The starting design is a 71-residue minibinder that lays its fourth strand alongside a strand of its target, a bacterial hypervirulence associated TUDOR domain-containing protein.

Target sequence: MTEKHEPFSKGDRVAWNWGEGTGEATVVDTHTEDICLNIKGTDVKRRATPEDPAYTLRQDDGDRVLKSGSELTLIKKGDGK

Starting design: SIRRQIEPYLWVTIRPRKYYTEIIITIRPSGTNRVELVWRKGDNVFDLIDQMRDQGLSWYEIRRVLRVGGW

This is the structural model for those sequences.
């Protein structure tokens, strides 16, 4: 049921699975409280806690995605390198 | 406001506001994976469709949402 969730940091490359495909993006920001962001004209609301944060991600085309950490896996750790 | 269940994990709410009507898509209504997409009726619906795809909805689910809350 509950997967182990490791904290992600700004710059980390992350992926998620859905339907027939996958997505990937870079972590831009971390949210430890419930968050609402307007992304391309739609307000996207997600729950977040310090134990299960939500993340603002940026895809290669510049689009932002708001995902819970429980949906993500690490592809490559960032940290300024 | 009016709520309609499309799937156990997918709800559409039509919420009137003072100057506009909101269409709210609720995905996985319990737990930390809950997502609400709030869209103002009359805005560019393709932006909402893009967001629903980003959140993992299939075209079948999106089509059903649009029938309930589109335009």

Binder Glu36 and Val38 form backbone hydrogen bonds with target Lys45 and Asp43, while binder Val35 and Leu37 rest against target Arg46 and Val44. From the binder's first helix, Asp50 forms a salt bridge with target Lys40 and Gln55 hydrogen-bonds to target Arg46.

All structures and binding outcomes here are computed predictions, not measurements. Each mutant is compared with the parent sequence, meaning the best binder so far.

## P29D and Q55Y

Does the P29D, Q55Y mutant bind about as well as the parent sequence?

No, predicted binding is far worse. Binder Pro29 originally grazes target Arg47, and binder Gln55 bonds to target Arg46. The mutant has no reliable placement, so its contacts cannot explain the loss.

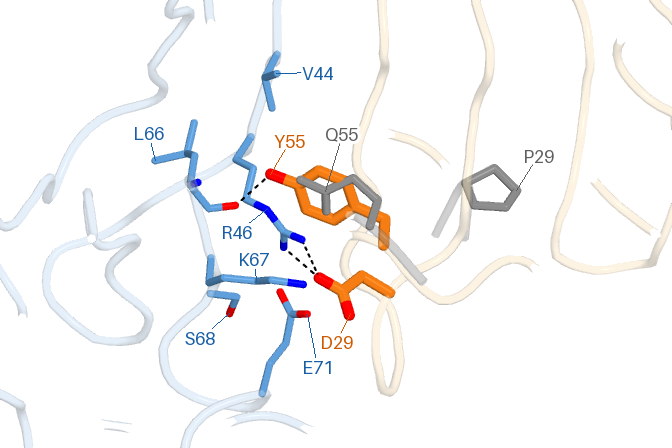
P29D and Q55Y (old side chains gray, new orange) with target Val44, Arg46 and Leu66 (blue). The close-ups each come from a single predicted structure, whose polar contacts are dashed; the discussion ignores those that don't recur across predictions.

## V35F and D47E

How does affinity respond to V35F with D47E?

Predicted affinity falls sharply. Binder Val35 and Asp47 lie against target Arg46 and Lys40, but the mutant cannot be placed with confidence. Phenylalanine may crowd the paired strands, though neither edit is isolated.

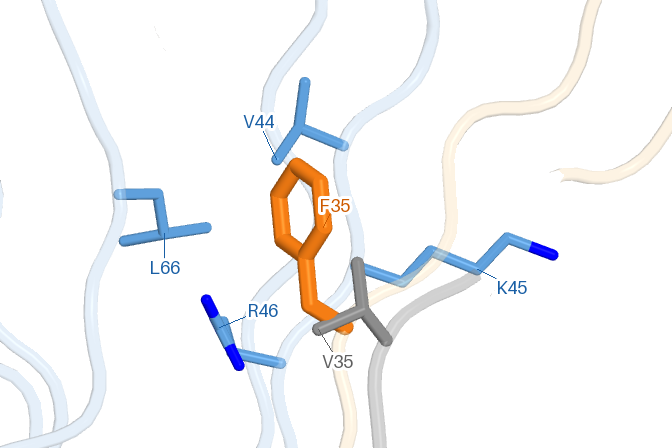
V35F with target Val44, Lys45, Arg46 and Leu66.

## T32R and V35W

Is T32R with V35W beneficial, detrimental or neutral?

It is predicted to be strongly detrimental, with no dependable pose. Binder Thr32 normally hydrogen-bonds to target Asp52. Disturbing that loop, or forcing a large ring against target Arg46, could be responsible.

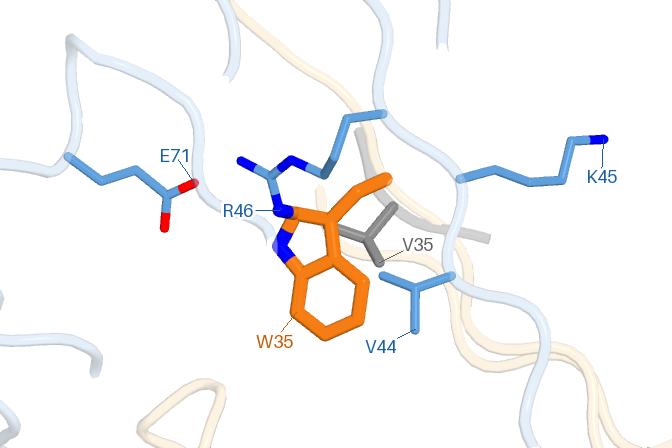
V35W with target Val44, Lys45, Arg46 and Glu71.

## R34E

R34E leaves binding about the same: true or false?

False; predicted binding improves. Binder Arg34 puts positive charge beside target Arg47, whereas Glu34 removes that repulsion and forms a backbone hydrogen bond with it. Binder Tyr9, Ile27 and Pro29 also settle onto target Trp18, so charge may be only part of the reason. R34E is carried forward.

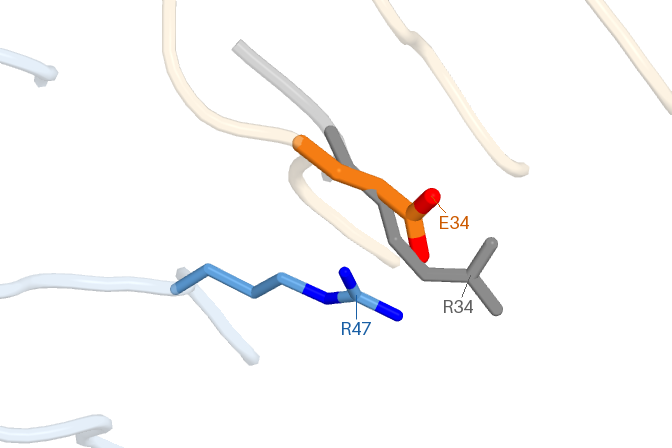
R34E with target Arg47.

## V35D

What does V35D do to affinity?

Predicted affinity drops steeply, and no trustworthy pose emerges. Aspartate might seem a good partner for target Arg46, but the valine it replaces favors strand geometry and offers a nonpolar surface, which probably matter more.

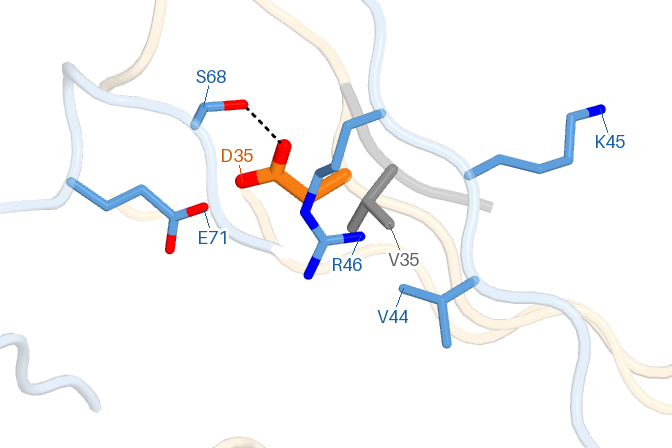
V35D with target Val44, Lys45 and Arg46.

## Q51Y and S58I

Do Q51Y and S58I help, hurt or make no difference?

They are predicted to hurt badly. Binder Gln51 meets target Thr42 and Val44, and binder Ser58 meets target Glu20; the mutant's placement is uncertain. Tyrosine may be too bulky for this helix face, but S58I could also contribute.

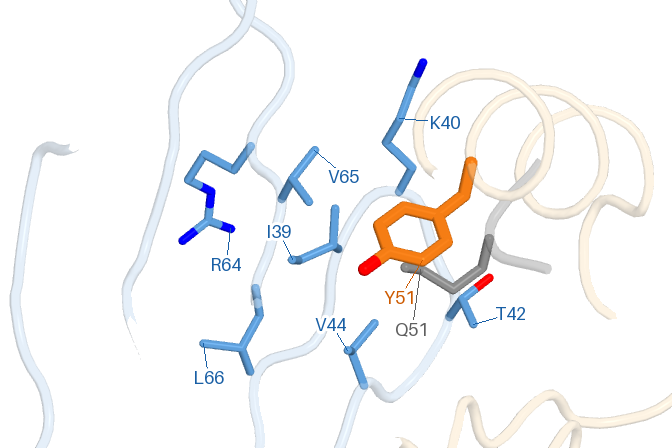
Q51Y with target Ile39, Lys40, Thr42 and Val44.

## D43K and Q51V

Is the D43K, Q51V mutant on a par with the parent sequence?

No, it is predicted to bind better. Binder Val51 trades glutamine's contact with target Val44 for Ile39 and Lys40, keeping Thr42. A compact nonpolar group plausibly suits their hydrocarbon portions. Binder loop position 43, previously without steady contact, now brushes target Gly41. Both edits are kept, with their shares unknown.

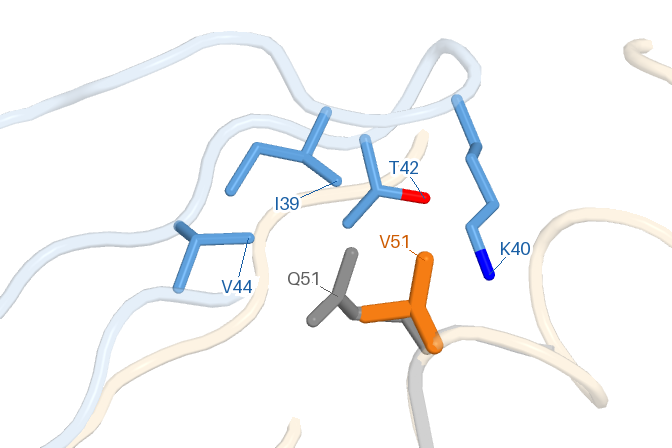
Q51V with target Ile39, Lys40, Thr42 and Val44.

## G31P and W71L

Where does affinity go with G31P and W71L?

Predicted affinity rises. Binder position 31 shifts its faint contact from target Ser70 to Arg47, and binder position 71 has no steady contact either way. Binder Asn33 gains packing against target Glu71, though its loop loses hydrogen bonds. Proline may stiffen that loop, but the contacts offer no clear explanation. Both edits join the parent sequence.

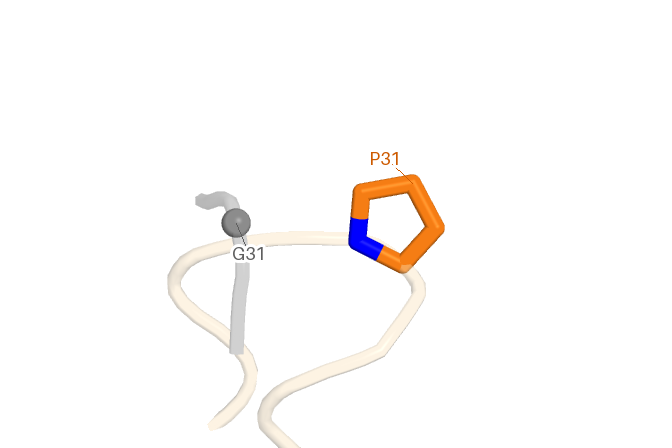
G31P, with the old binder laid onto the new pose and no target residue near enough to draw.

## L37A

Which describes L37A: beneficial, detrimental or neutral?

The prediction is detrimental. Binder Leu37 covers target Val44, while alanine only skims target Thr42 and Asp43. The shorter side chain probably gives up useful hydrophobic packing.

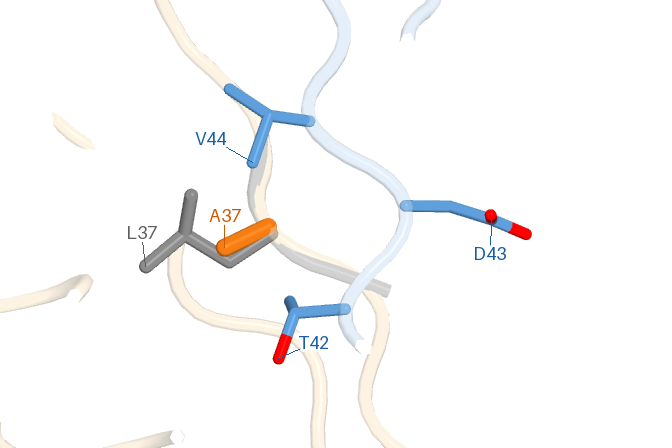
L37A with target Thr42, Asp43 and Val44.

## G56W and S58N

Is it true that G56W with S58N leaves binding unchanged?

No, modelled binding is much weaker. Binder Trp56 presses against target Trp16 and Trp18, where glycine makes only light contacts. However, binder position 58 leaves target Glu20, and binder Glu34 loses its backbone bond to target Arg47. Added loop bulk may displace the binder.

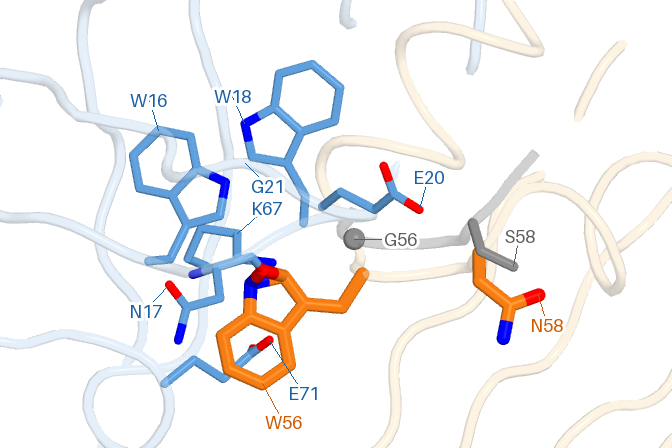
G56W and S58N with target Trp16, Trp18 and Glu20.

## V35S and W39F

How do V35S and W39F change affinity?

Predicted affinity falls. Binder Ser35 stays against target Arg46 and adds a hydrogen bond, while binder Phe39 retains little of tryptophan's contact with target Thr42. Serine's weaker strand preference may outweigh the new bond, although either edit could be costly.

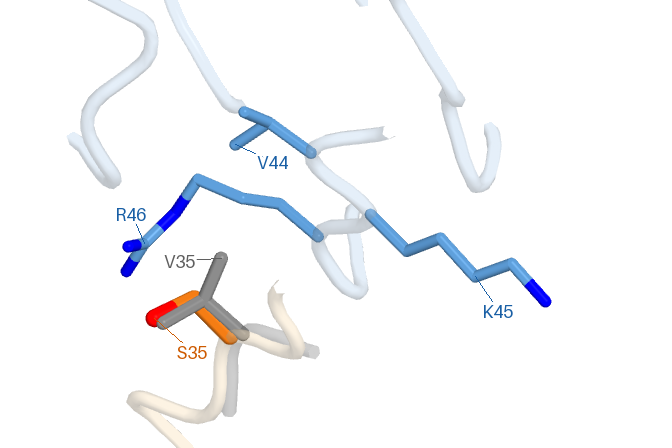
V35S with target Val44, Lys45 and Arg46.

## Q55Y and S58Y

Is Q55Y with S58Y a gain, a loss or neither?

It is a predicted loss. Binder Tyr55 lies against target Val44, Val65 and Lys67 and still bonds to the backbone of target Leu66, but lacks glutamine's bond to target Arg46. Binder Tyr58 adds target Gly19 to its Glu20 contact, while binder Glu34 loses its backbone bond and packing with target Arg47. The extra aromatic surface apparently fails to compensate.

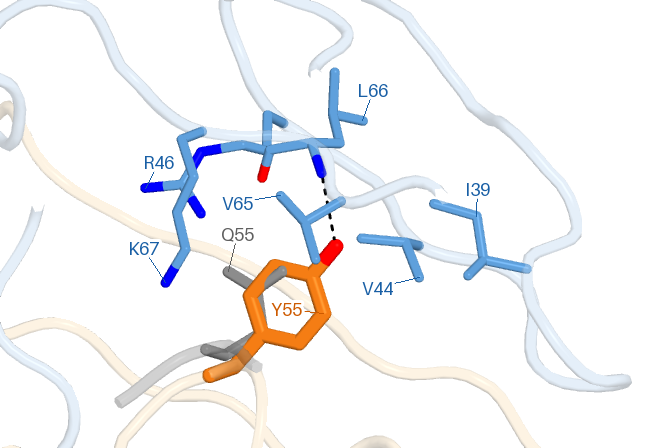
Q55Y with target Val44, Arg46, Val65, Leu66 and Lys67.

## Y9N and V35S

Does the Y9N, V35S mutant match the parent sequence?

No, it is expected to bind far worse. Binder Ser35 still meets target Arg46, but binder Asn9 loses tyrosine's hold on target Trp18. The drop exceeds that of the earlier V35S mutant, suggesting that this aromatic contact matters.

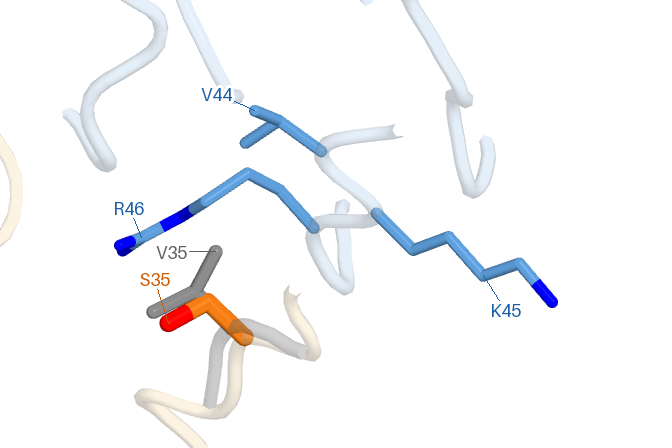
V35S with target Val44, Lys45 and Arg46.

## E34K and D50E

What happens to affinity with E34K and D50E?

Predicted affinity holds steady. Binder Lys34 replaces a salt bridge and backbone bond to target Arg47 with like-charge proximity. Binder Glu50 turns a faint contact with target Lys40 into a salt bridge, though near negatively charged target Asp63. The effects may cancel, or charge at position 34 may matter only modestly. Neither edit is kept.

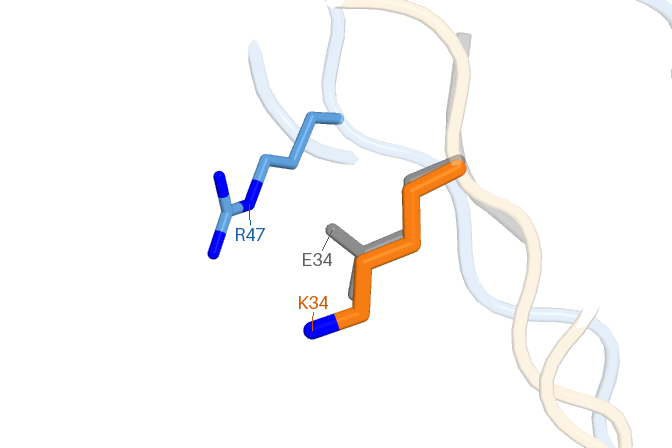
E34K with target Arg47.

## N33D and L37F

Is N33D with L37F favorable, unfavorable or neutral?

It is computed to be very unfavorable. Binder Asp33 forms a salt bridge with target Arg46 but loses asparagine's bond to target Glu71, which may repel it. Binder Phe37 reaches target Thr42 as well as Val44, while binder Gln55 loses its bond to target Leu66. Either edit could be responsible.

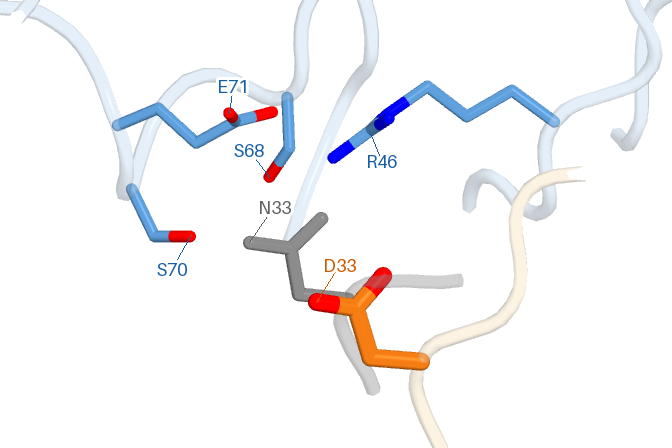
N33D with target Arg46, Ser68, Ser70 and Glu71.

## S58H

The S58H mutant and the parent sequence bind about equally: true or false?

True, as predicted by the model. This binder loop residue moves from target Glu20 to Gly19, apparently an even exchange. Serine stays.

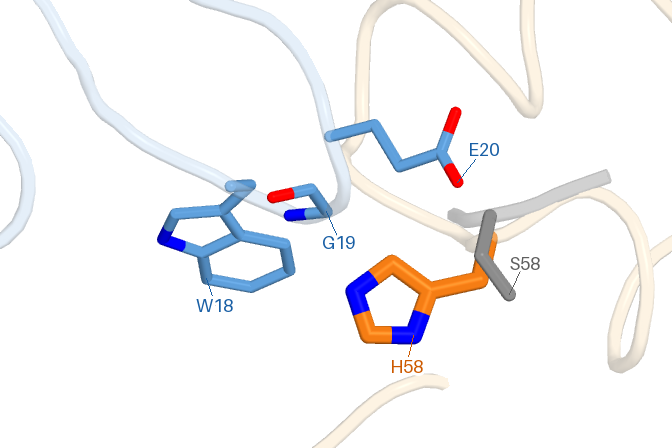
S58H with target Trp18, Gly19 and Glu20.

## N33S

How does N33S affect affinity?

Predicted affinity barely changes. Binder Ser33 keeps the hydrogen bond to target Glu71 but not Arg46, and binder Glu34 loosens from target Arg47. A neutral hydrogen-bond donor may suffice here. The edit is not retained.

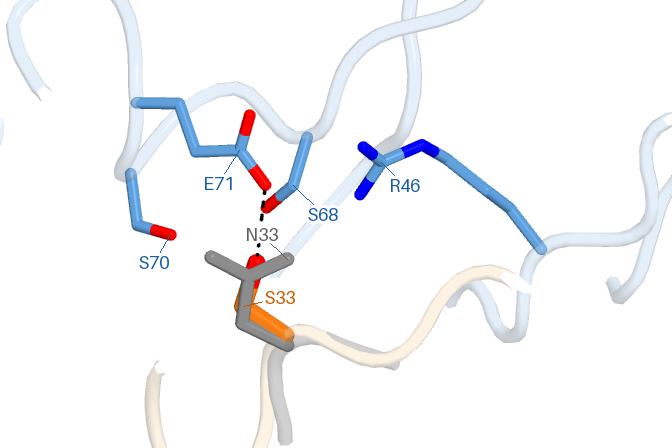
N33S with target Arg46, Ser70 and Glu71.

## W39D

Is W39D helpful, harmful or neutral?

It is predicted to be neutral. Binder Asp39 loses tryptophan's contact with target Thr42, while binder Arg40 gains a possibly compensating salt bridge with target Asp43. The parent sequence stands.

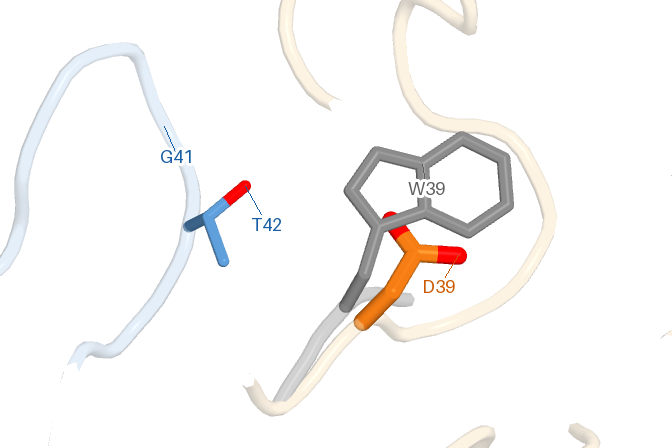
W39D with target Gly41 and Thr42.

## What the target wants

The best design carries G31P, R34E, D43K, Q51V and W71L, and is predicted to bind far better than the start, with a confidently modelled interface.

Its sequence: SIRRQIEPYLWVTIRPRKYYTEIIITIRPSPTNEVELVWRKGKNVFDLIDVMRDQGLSWYEIRRVLRVGGL

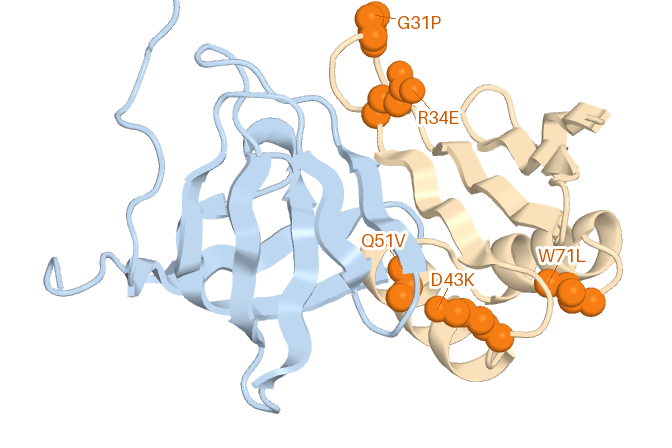
The whole final complex, with the target pale blue, the binder pale orange and side chains that differ from the start as orange spheres.

The predictions favor backbone pairing of binder positions 34, 36 and 38 with target Arg47, Lys45 and Asp43. Along that stretch, the binder does best with valine at 35 and leucine at 37, and glutamate beats arginine at 34. On its helix, they favor compact Val51 and a Gln55 that bonds to target Arg46 and Leu66. They also favor binder Tyr9 against target Trp18 and a neutral donor at binder position 33 facing target Glu71, although the evidence for these helix and loop preferences comes mostly from paired edits.

Binder positions 39 and 58 tolerate some change. The predictions argue directly against aspartate at 35 and alanine at 37 and, less conclusively, against serine at 35, aspartate at 33 and aromatic bulk at 35, 37, 51, 55 or 56.